# Shaping an antibody against a DUF424 family protein

A methionine lies on one strand of this target, in a hydrophobic patch it shares with leucine, valine and alanine. The target is a DUF424 family protein from Desulfurococcaceae, possibly a single domain of it, and the binder is an antibody Fv. All structures and outcomes here are computed predictions, and none comes from an assay.

Target sequence: MGSRVRVYVKRYEVQGEVVVAACDEDVLGLRLVDQEANVVLDIDPRFYKGDLVDIEKAVEVLSNATIGNIAGENIVRIAIDRGLVHPEAVLRVKGVPVAMFTRI

Starting antibody: VH: DVQLQESGPGLVKPSQSLSLTCSVTGYSLTNHFPWSWIRQFPGNKLEWMGYIFLEDFIIFNPSLKSRFSITRDTSKNQFFLKLNSVTTEDTATYYCTRSASGFSIFEFWGQGTSVTVSS VL: DIQLTQTTSSLSASLGDRVTISCRASQDEEIVINWYQQKPDGTVKLLIYYDDVLASGVPSRFTASGSGRDYSLAISNLEQEDIATYFCQQGDYFYITFGGGTKLEIK

Structure prediction before any mutation:
Amino acid sequence: MGSRVRVYVKRYEVQGEVVVAACDEDVLGLRLVDQEANVVLDIDPRFYKGDLVDIEKAVEVLSNATIGNIAGENIVRIAIDRGLVHPEAVLRVKGVPVAMFTRI
Amino acid sequence: DVQLQESGPGLVKPSQSLSLTCSVTGYSLTNHFPWSWIRQFPGNKLEWMGYIFLEDFIIFNPSLKSRFSITRDTSKNQFFLKLNSVTTEDTATYYCTRSASGFSIFEFWGQGTSVTVSS
Amino acid sequence: DIQLTQTTSSLSASLGDRVTISCRASQDEEIVINWYQQKPDGTVKLLIYYDDVLASGVPSRFTASGSGRDYSLAISNLEQEDIATYFCQQGDYFYITFGGGTKLEIK
């Protein structure tokens, strides 16, 4: 049936909050610099490389997070569709979308 | 160009509160980058104090416990440090910074403002 | 709780020299080391991030390397403008520590 999109998901507990880092499989390890925008984004495996799961599972984990930090076209698009991220809060660096969100 | 500038009193008496302002130009605080306070003690030791991001969410250095807070005023494009119950050990140069899109890389720094805690 | 130790607090070298500044982490964990330059006037700028990537506008005579617990910053062809204190820094995602700094003087 269609191909399954896979997403790295890593969960942290920080000062009583649940932080989840997630990124599309194909953006892990990218180093993105946009000097005109004064932006450096590093999709650092040390931060993002957790369990590799189906995107539906990734969204479930993100829905339970206090803070989400996500990168990649697929996970960002679904996060917007599920109301986790406002479209205007998405930053694109060299075509790669990234976002942070909170559910406080 | 992103520019940060610290301001505030240079002298504070023990047991009082220290309040500092970071004024930001060239970038809006409503973006997703973490904004931080870092201080440098006499003898050059640097200490990260905490981040503010996503409007009002804070992650702070546990060594500061409940003495430290960060707030911001997006209409003025400023963020603030408050440190309560200061002692002479809080004498330092205070820097404000913006991190890169992650948390651990301090890309832009203010010039620093010197604060002495003394009777 | 990762501590960074720069055992050399000060070093002196001549223009044109190559120097190496060491930074040792207290734990053999997956960490990222960044390097900063603080000029005598207090101005701080990012030199190197993510272990070995030069920040924008930093001359290629700055290089960094390391793994495990041991990290270093190398400066080749020292210039007068390199008079500064150099700090290593790590972030365990949400918590930040700095090395104690190494002051570089040029004769």

Numbering runs sequentially along each chain, not by an antibody scheme. Each design applies its swaps to the current lead, initially the starting antibody.

## Design 1

Problem: Is the heavy-chain Phe53→Leu + Phe108→Trp variant a weaker or stronger partner for the target?

Solution: Apparently neither, in the prediction. In CDR-H2, Phe53 rests on target Ile67, whereas leucine meets target Met100, trading one hydrophobic contact for another. In CDR-H3, tryptophan lies against target Asn38 as phenylalanine does. The current lead stays.

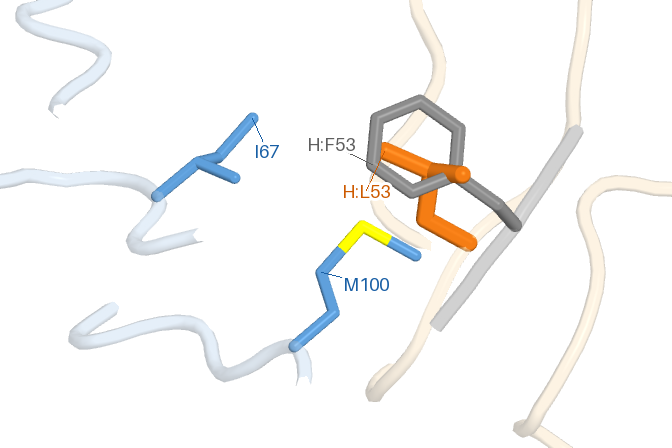
Heavy-chain Phe53→Leu near target Ile67 and Met100, with the old side chain gray, the new one orange and target residues blue. Throughout, dashed lines are the polar contacts of just the one model drawn; the text goes by what most predictions agree on, which may be fewer bonds.

## Design 2

Problem: Rank heavy-chain Ile58→Thr + light-chain Tyr95→Arg against the current lead: which binds more strongly?

Solution: Neither; their predicted binding looks equivalent. Either residue at 58 only grazes target Gln15. Tyr95, in CDR-L3, touches target Val14 and hydrogen-bonds to Gln15, while arginine finds no stable contact. Those tyrosine contacts may be dispensable. Neither swap is kept.

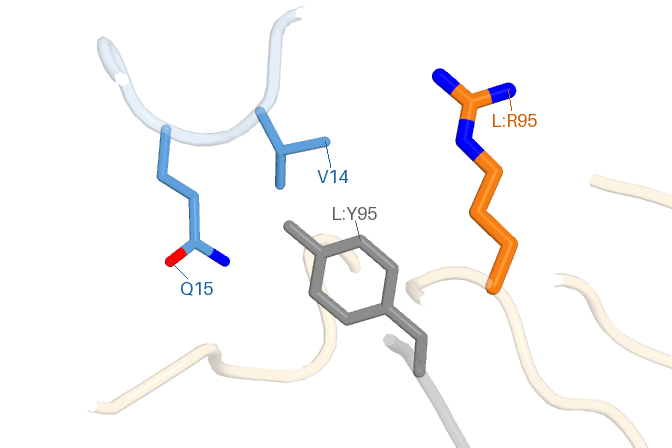
Light-chain Tyr95→Arg beside target Val14 and Gln15.

## Design 3

Problem: Does heavy-chain His32→Tyr + Phe57→Arg + Ser101→Gln hurt or help binding?

Solution: It is predicted to help, and becomes the current lead. In CDR-H1, His32 touches target Ala89 and Met100; the larger tyrosine covers Leu91, Val98, Ala99 and Met100 and hydrogen-bonds to Asn69. Arg57 turns phenylalanine's simple contact with target Glu17 into a salt bridge. Gln101 exchanges serine's hydrogen bonds to the target Val40 backbone for one to Tyr48. Any of these swaps could contribute.

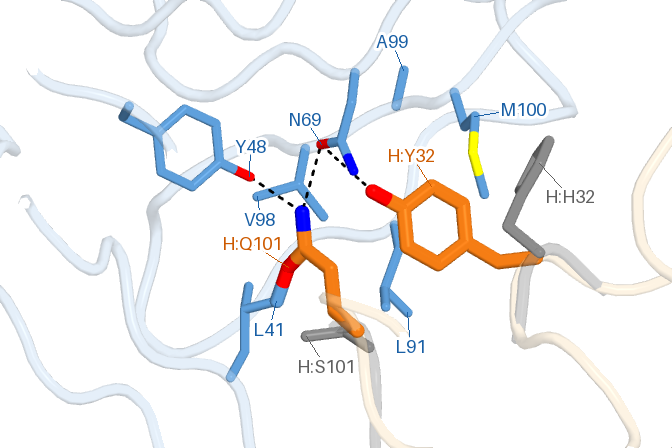
Heavy-chain His32→Tyr + Ser101→Gln among target Tyr48, Asn69, Leu91 and Met100.

## Design 4

Problem: Would heavy-chain Tyr32→Ile + Arg57→Tyr + light-chain Tyr50→Arg count as affinity-maturing?

Solution: No, modelled affinity stays flat. Ile32 keeps part of the hydrophobic patch but loses target Met100 and Asn69. Tyr57 replaces the salt bridge to target Glu17 with a hydrogen bond, while light-chain Arg50 gains a salt bridge to target Asp42. Gains and losses may cancel, and the current lead stands.

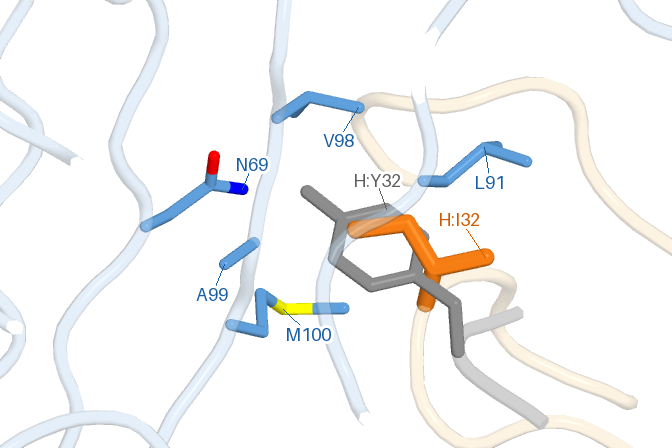
Heavy-chain Tyr32→Ile near target Leu91, Val98 and Met100.

## Design 5

Problem: Following heavy-chain Phe60→Val + light-chain Tyr49→Leu + Tyr95→Met, how does the antibody compare with the current lead?

Solution: It is expected to bind worse and is dropped. Val60 keeps a backbone hydrogen bond to target Gln15 but no longer nestles against it. Framework Leu49 still touches target Val40, while Met95 loses tyrosine's contacts. Heavy-chain Phe33 also leaves target Val39, so the cost is hard to assign.

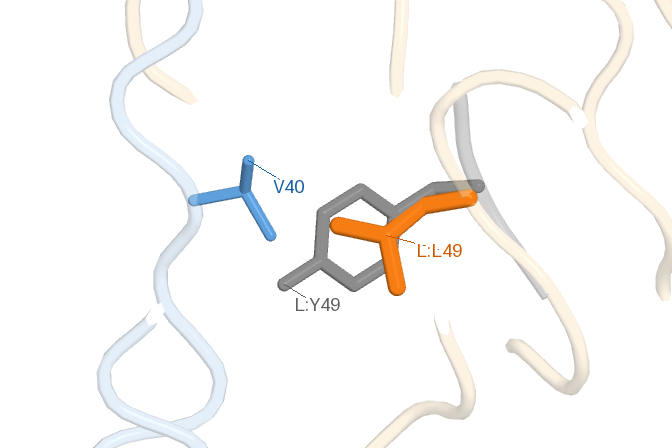
Light-chain Tyr49→Leu beside target Val40, with the old binder overlaid on the new pose.

## Design 6

Problem: Is heavy-chain Arg57→His + Gln101→Phe a weaker or stronger partner?

Solution: Neither, by prediction. His57 gives up the salt bridge but hydrogen-bonds to target Thr102. Phe101 leaves target Leu41 and Tyr48 for the Val98–Met100 stretch, where heavy-chain Tyr32 loses ground. Contacts seem merely redistributed, and the current lead remains.

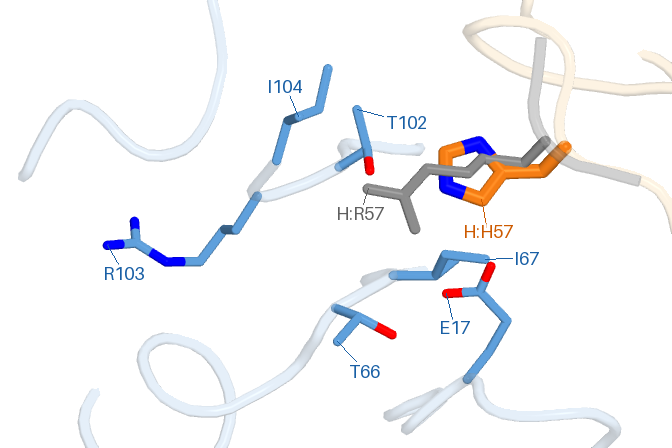
Heavy-chain Arg57→His near target Glu17, Ile67 and Thr102.

## Design 7

Problem: Which binds more strongly, heavy-chain Phe33→Ser + Arg57→Leu or the current lead?

Solution: The current lead, the prediction says, so it stays. Small, polar serine abandons target Val39 and Leu91, which suit phenylalanine's nonpolar ring. Leu57 touches target Ile67 but cannot pair with Glu17. Either loss could matter.

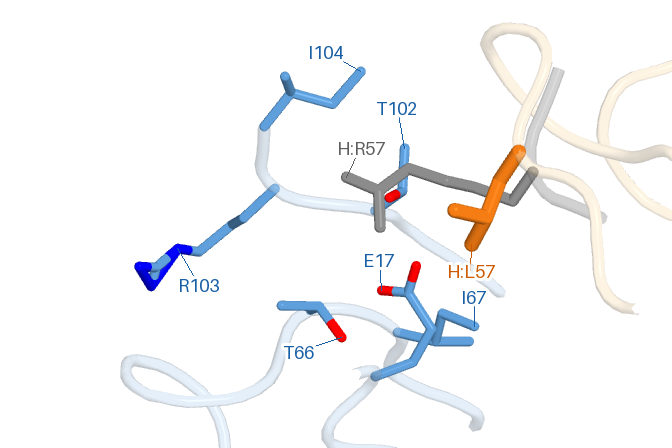
Heavy-chain Arg57→Leu near target Glu17 and Ile67.

## Design 8

Problem: Does heavy-chain Leu54→Val + Gly102→Phe hurt or help binding?

Solution: It helps in the model, and both swaps carry forward. Leu54 meets only target Met100, whereas valine also reaches Phe101 and Thr102. In CDR-H3, glycine has no lasting contact, but phenylalanine settles against target Phe47, Asn69 and Met100. Fuller packing is a plausible reason, with neither swap isolated.

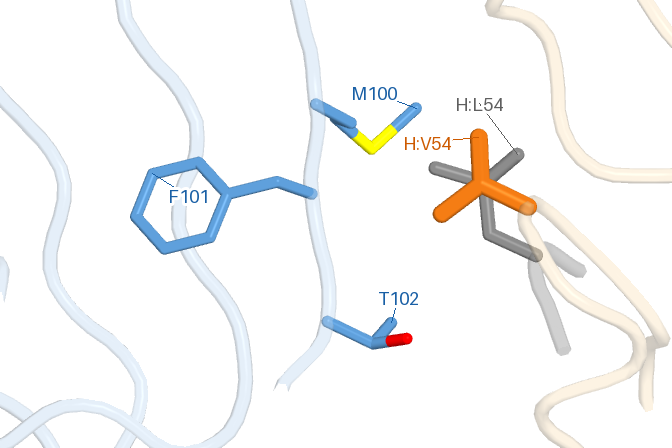
Heavy-chain Leu54→Val along target Met100, Phe101 and Thr102.

## Design 9

Problem: Would heavy-chain Arg57→Phe count as affinity-maturing?

Solution: No, predicted affinity holds level. The ring loses arginine's salt bridge to target Glu17 and hydrogen bond to the Arg103 backbone, but lies across Thr66, Ile67 and Thr102. Aromatic packing apparently can substitute for charge pairing here. Arginine stays.

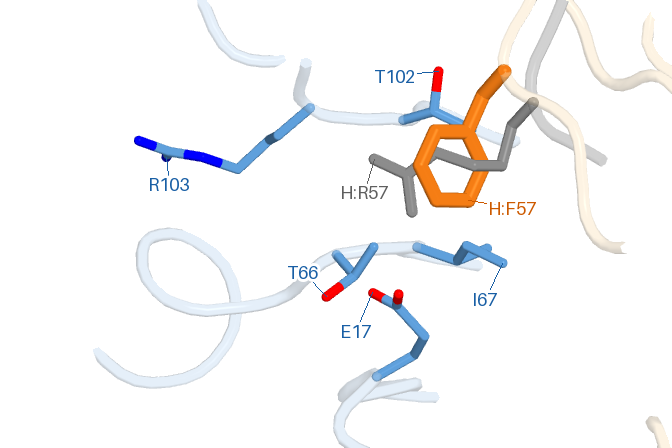
Heavy-chain Arg57→Phe near target Glu17, Thr66, Ile67 and Thr102.

## Design 10

Problem: Following heavy-chain Tyr32→Asp, how does the antibody compare with the current lead?

Solution: Its computed binding is comparable. Tyrosine spans target Leu41, Leu91 and Val98–Met100, while the short, charged aspartate merely brushes Ala89 and Met100. The contacts do not explain why so little changes. Tyrosine is retained.

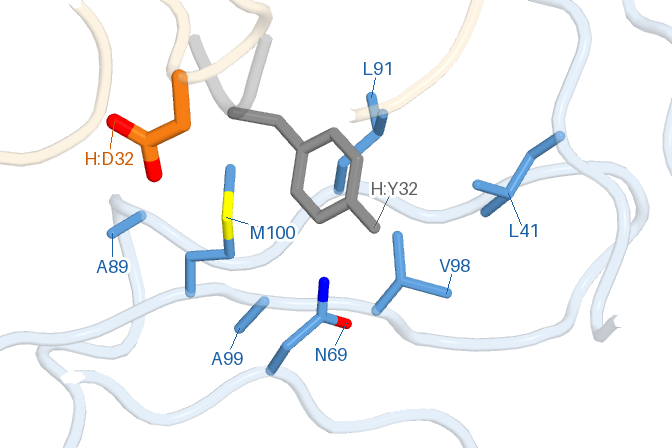
Heavy-chain Tyr32→Asp near target Ala89, Leu91 and Met100.

## Design 11

Problem: Is heavy-chain Tyr32→Met + Phe33→Trp + light-chain Tyr95→Val a weaker or stronger partner?

Solution: Weaker, the model suggests, so the current lead holds. Met32 keeps target Val98–Met100 but loses Leu41 and Leu91. Trp33 also leaves target Leu41, reaching Val98 instead, and Val95 loses target Val14. The bulkier tryptophan may fit poorly, though it is not tested alone.

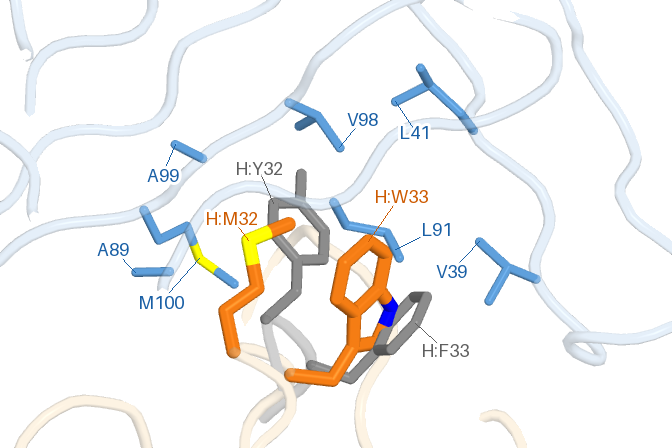
Heavy-chain Tyr32→Met + Phe33→Trp among target Val39, Leu41, Leu91 and Val98.

## Design 12

Problem: Which binds more strongly, heavy-chain Ile58→Thr alone or the current lead?

Solution: The variant appears stronger in the prediction and takes over. Neither side chain holds a target contact, so any effect is probably indirect. Elsewhere, heavy-chain Gly26 gains a backbone hydrogen bond to target Asn38 and heavy-chain Tyr27 meets target Val39, while other hydrogen bonds disappear. The same swap brings no gain in Design 2, with a companion swap and an earlier lead.

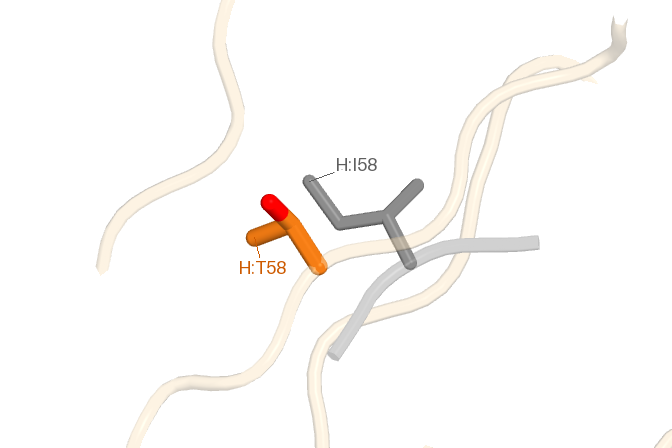
Heavy-chain Ile58→Thr, with no target residue near enough to draw.

## Design 13

Problem: Does heavy-chain Tyr32→Asn hurt or help binding?

Solution: It is predicted to hurt and is discarded. Asparagine touches target Met100 and hydrogen-bonds to its backbone, but gives up the rest of the patch and the bond to Asn69. Lost packing cannot be the whole explanation, since aspartate loses as much in an earlier lead at no evident cost.

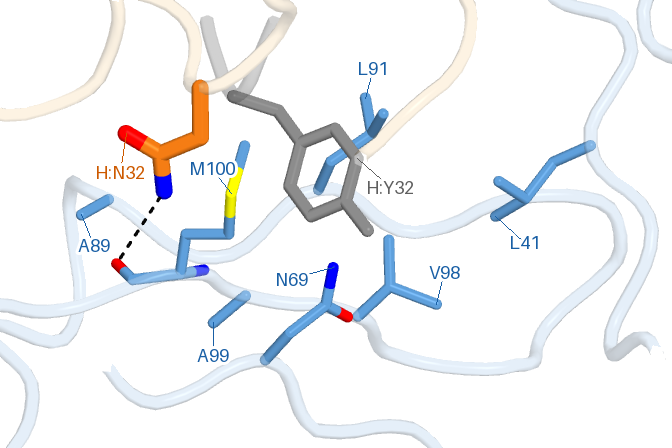
Heavy-chain Tyr32→Asn near target Asn69, Leu91 and Met100.

## Design 14

Problem: Would heavy-chain Phe102→Asp + Ile105→Tyr + light-chain Tyr95→Ser count as affinity-maturing?

Solution: Yes, predicted affinity rises, making this the current lead. Asp102 meets target Phe47 as phenylalanine does. Tyr105 skims target Asp42, where isoleucine has no stable contact. Ser95 all but releases target Gln15, while neighbouring light-chain Phe94 gains a backbone hydrogen bond to it. These modest shifts do not clearly explain the gain.

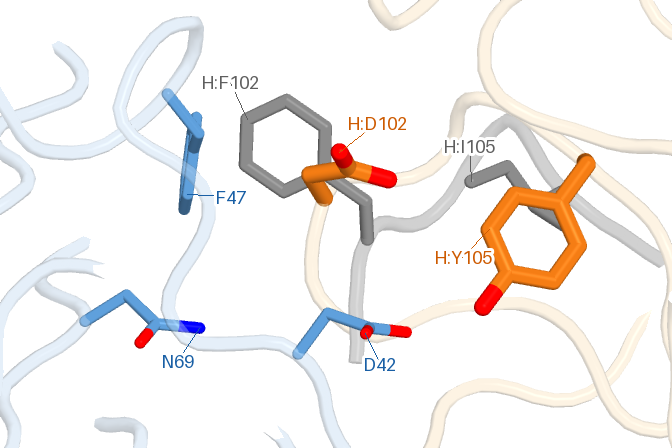
Heavy-chain Phe102→Asp + Ile105→Tyr near target Asp42, Phe47 and Asn69.

## Design 15

Problem: Following heavy-chain Tyr32→Leu + Phe33→Trp + Glu55→Thr, how does the antibody compare with the current lead?

Solution: It is predicted to bind far worse and is set aside. Leu32 loses target Leu41 and Leu91, and Trp33 trades Leu41 for Leu91. Thr55 sits closer against target Thr102 than glutamate does, but heavy-chain Val54 leaves target Met100 and Phe101. As in Design 11, changing both CDR-H1 aromatics uncovers target Leu41, which may contribute.

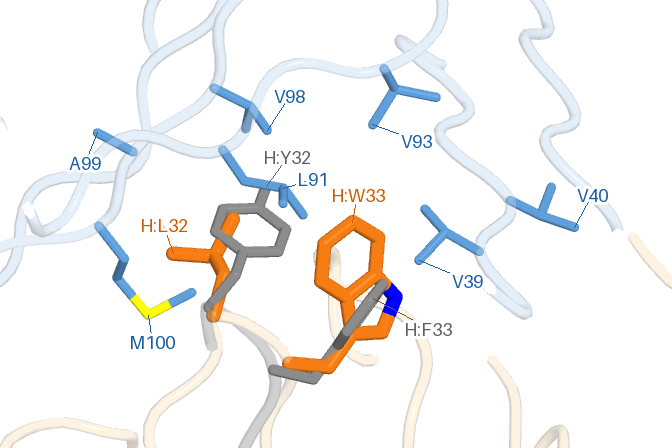
Heavy-chain Tyr32→Leu + Phe33→Trp among target Val39, Leu91, Val98 and Met100.

## Design 16

Problem: Is heavy-chain Arg57→Ile + Asp102→Gly + light-chain Ser95→Arg a weaker or stronger partner?

Solution: Much weaker, by prediction, and the current lead stands. Ile57 keeps target Thr102 but offers neither a charge for Glu17 nor an aromatic face. Gly102 nearly loses target Phe47, and Arg95 again finds no partner. The swaps' separate shares are unknown.

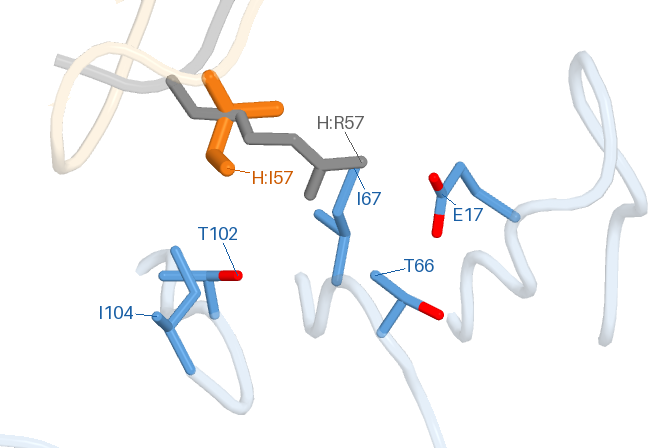
Heavy-chain Arg57→Ile near target Glu17 and Thr102.

## What the target wants

The best overall is Design 14, predicted to bind far better than the start, with a confidently modelled interface. It carries heavy-chain His32→Tyr + Leu54→Val + Phe57→Arg + Ile58→Thr + Ser101→Gln + Gly102→Asp + Ile105→Tyr and light-chain Tyr95→Ser.

Final antibody: VH: DVQLQESGPGLVKPSQSLSLTCSVTGYSLTNYFPWSWIRQFPGNKLEWMGYIFVEDRTIFNPSLKSRFSITRDTSKNQFFLKLNSVTTEDTATYYCTRSAQDFSYFEFWGQGTSVTVSS VL: DIQLTQTTSSLSASLGDRVTISCRASQDEEIVINWYQQKPDGTVKLLIYYDDVLASGVPSRFTASGSGRDYSLAISNLEQEDIATYFCQQGDYFSITFGGGTKLEIK

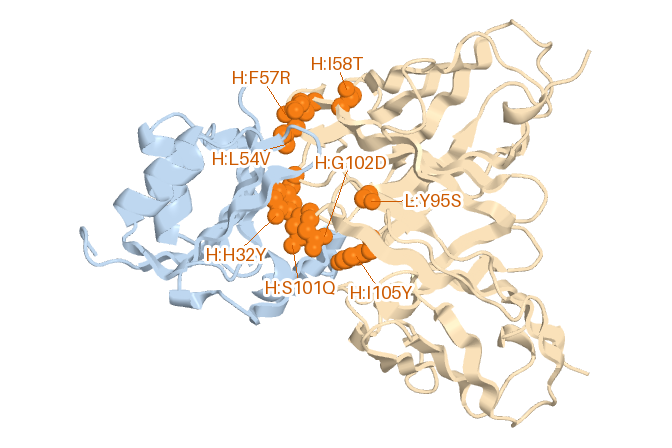
The final complex, target pale blue and binder pale orange, with side chains that differ from the start as orange spheres.

The predictions favor hydrophobic cover for the target's strands. Heavy-chain Tyr32 and Phe33 span target Val39, Leu41, Leu91 and Val98–Met100, while heavy-chain Phe53, Val54 and Phe103 gather around target Met100. Light-chain Tyr93 and Phe94, never varied, cover target Val14.

At the polar margins, they favor arginine or an aromatic at heavy-chain 57, near target Glu17. Heavy-chain Gln101 supplies hydrogen bonds, though phenylalanine is tolerated in combination. Heavy-chain 102 seems to suit a side chain that reaches target Phe47, aromatic or not. Threonine at heavy-chain 58 helps without touching the target, and light-chain 95 can be small.

The predictions argue against asparagine at heavy-chain 32. They also caution against serine or tryptophan at heavy-chain 33 and leucine or isoleucine at heavy-chain 57, although these appear only alongside other swaps.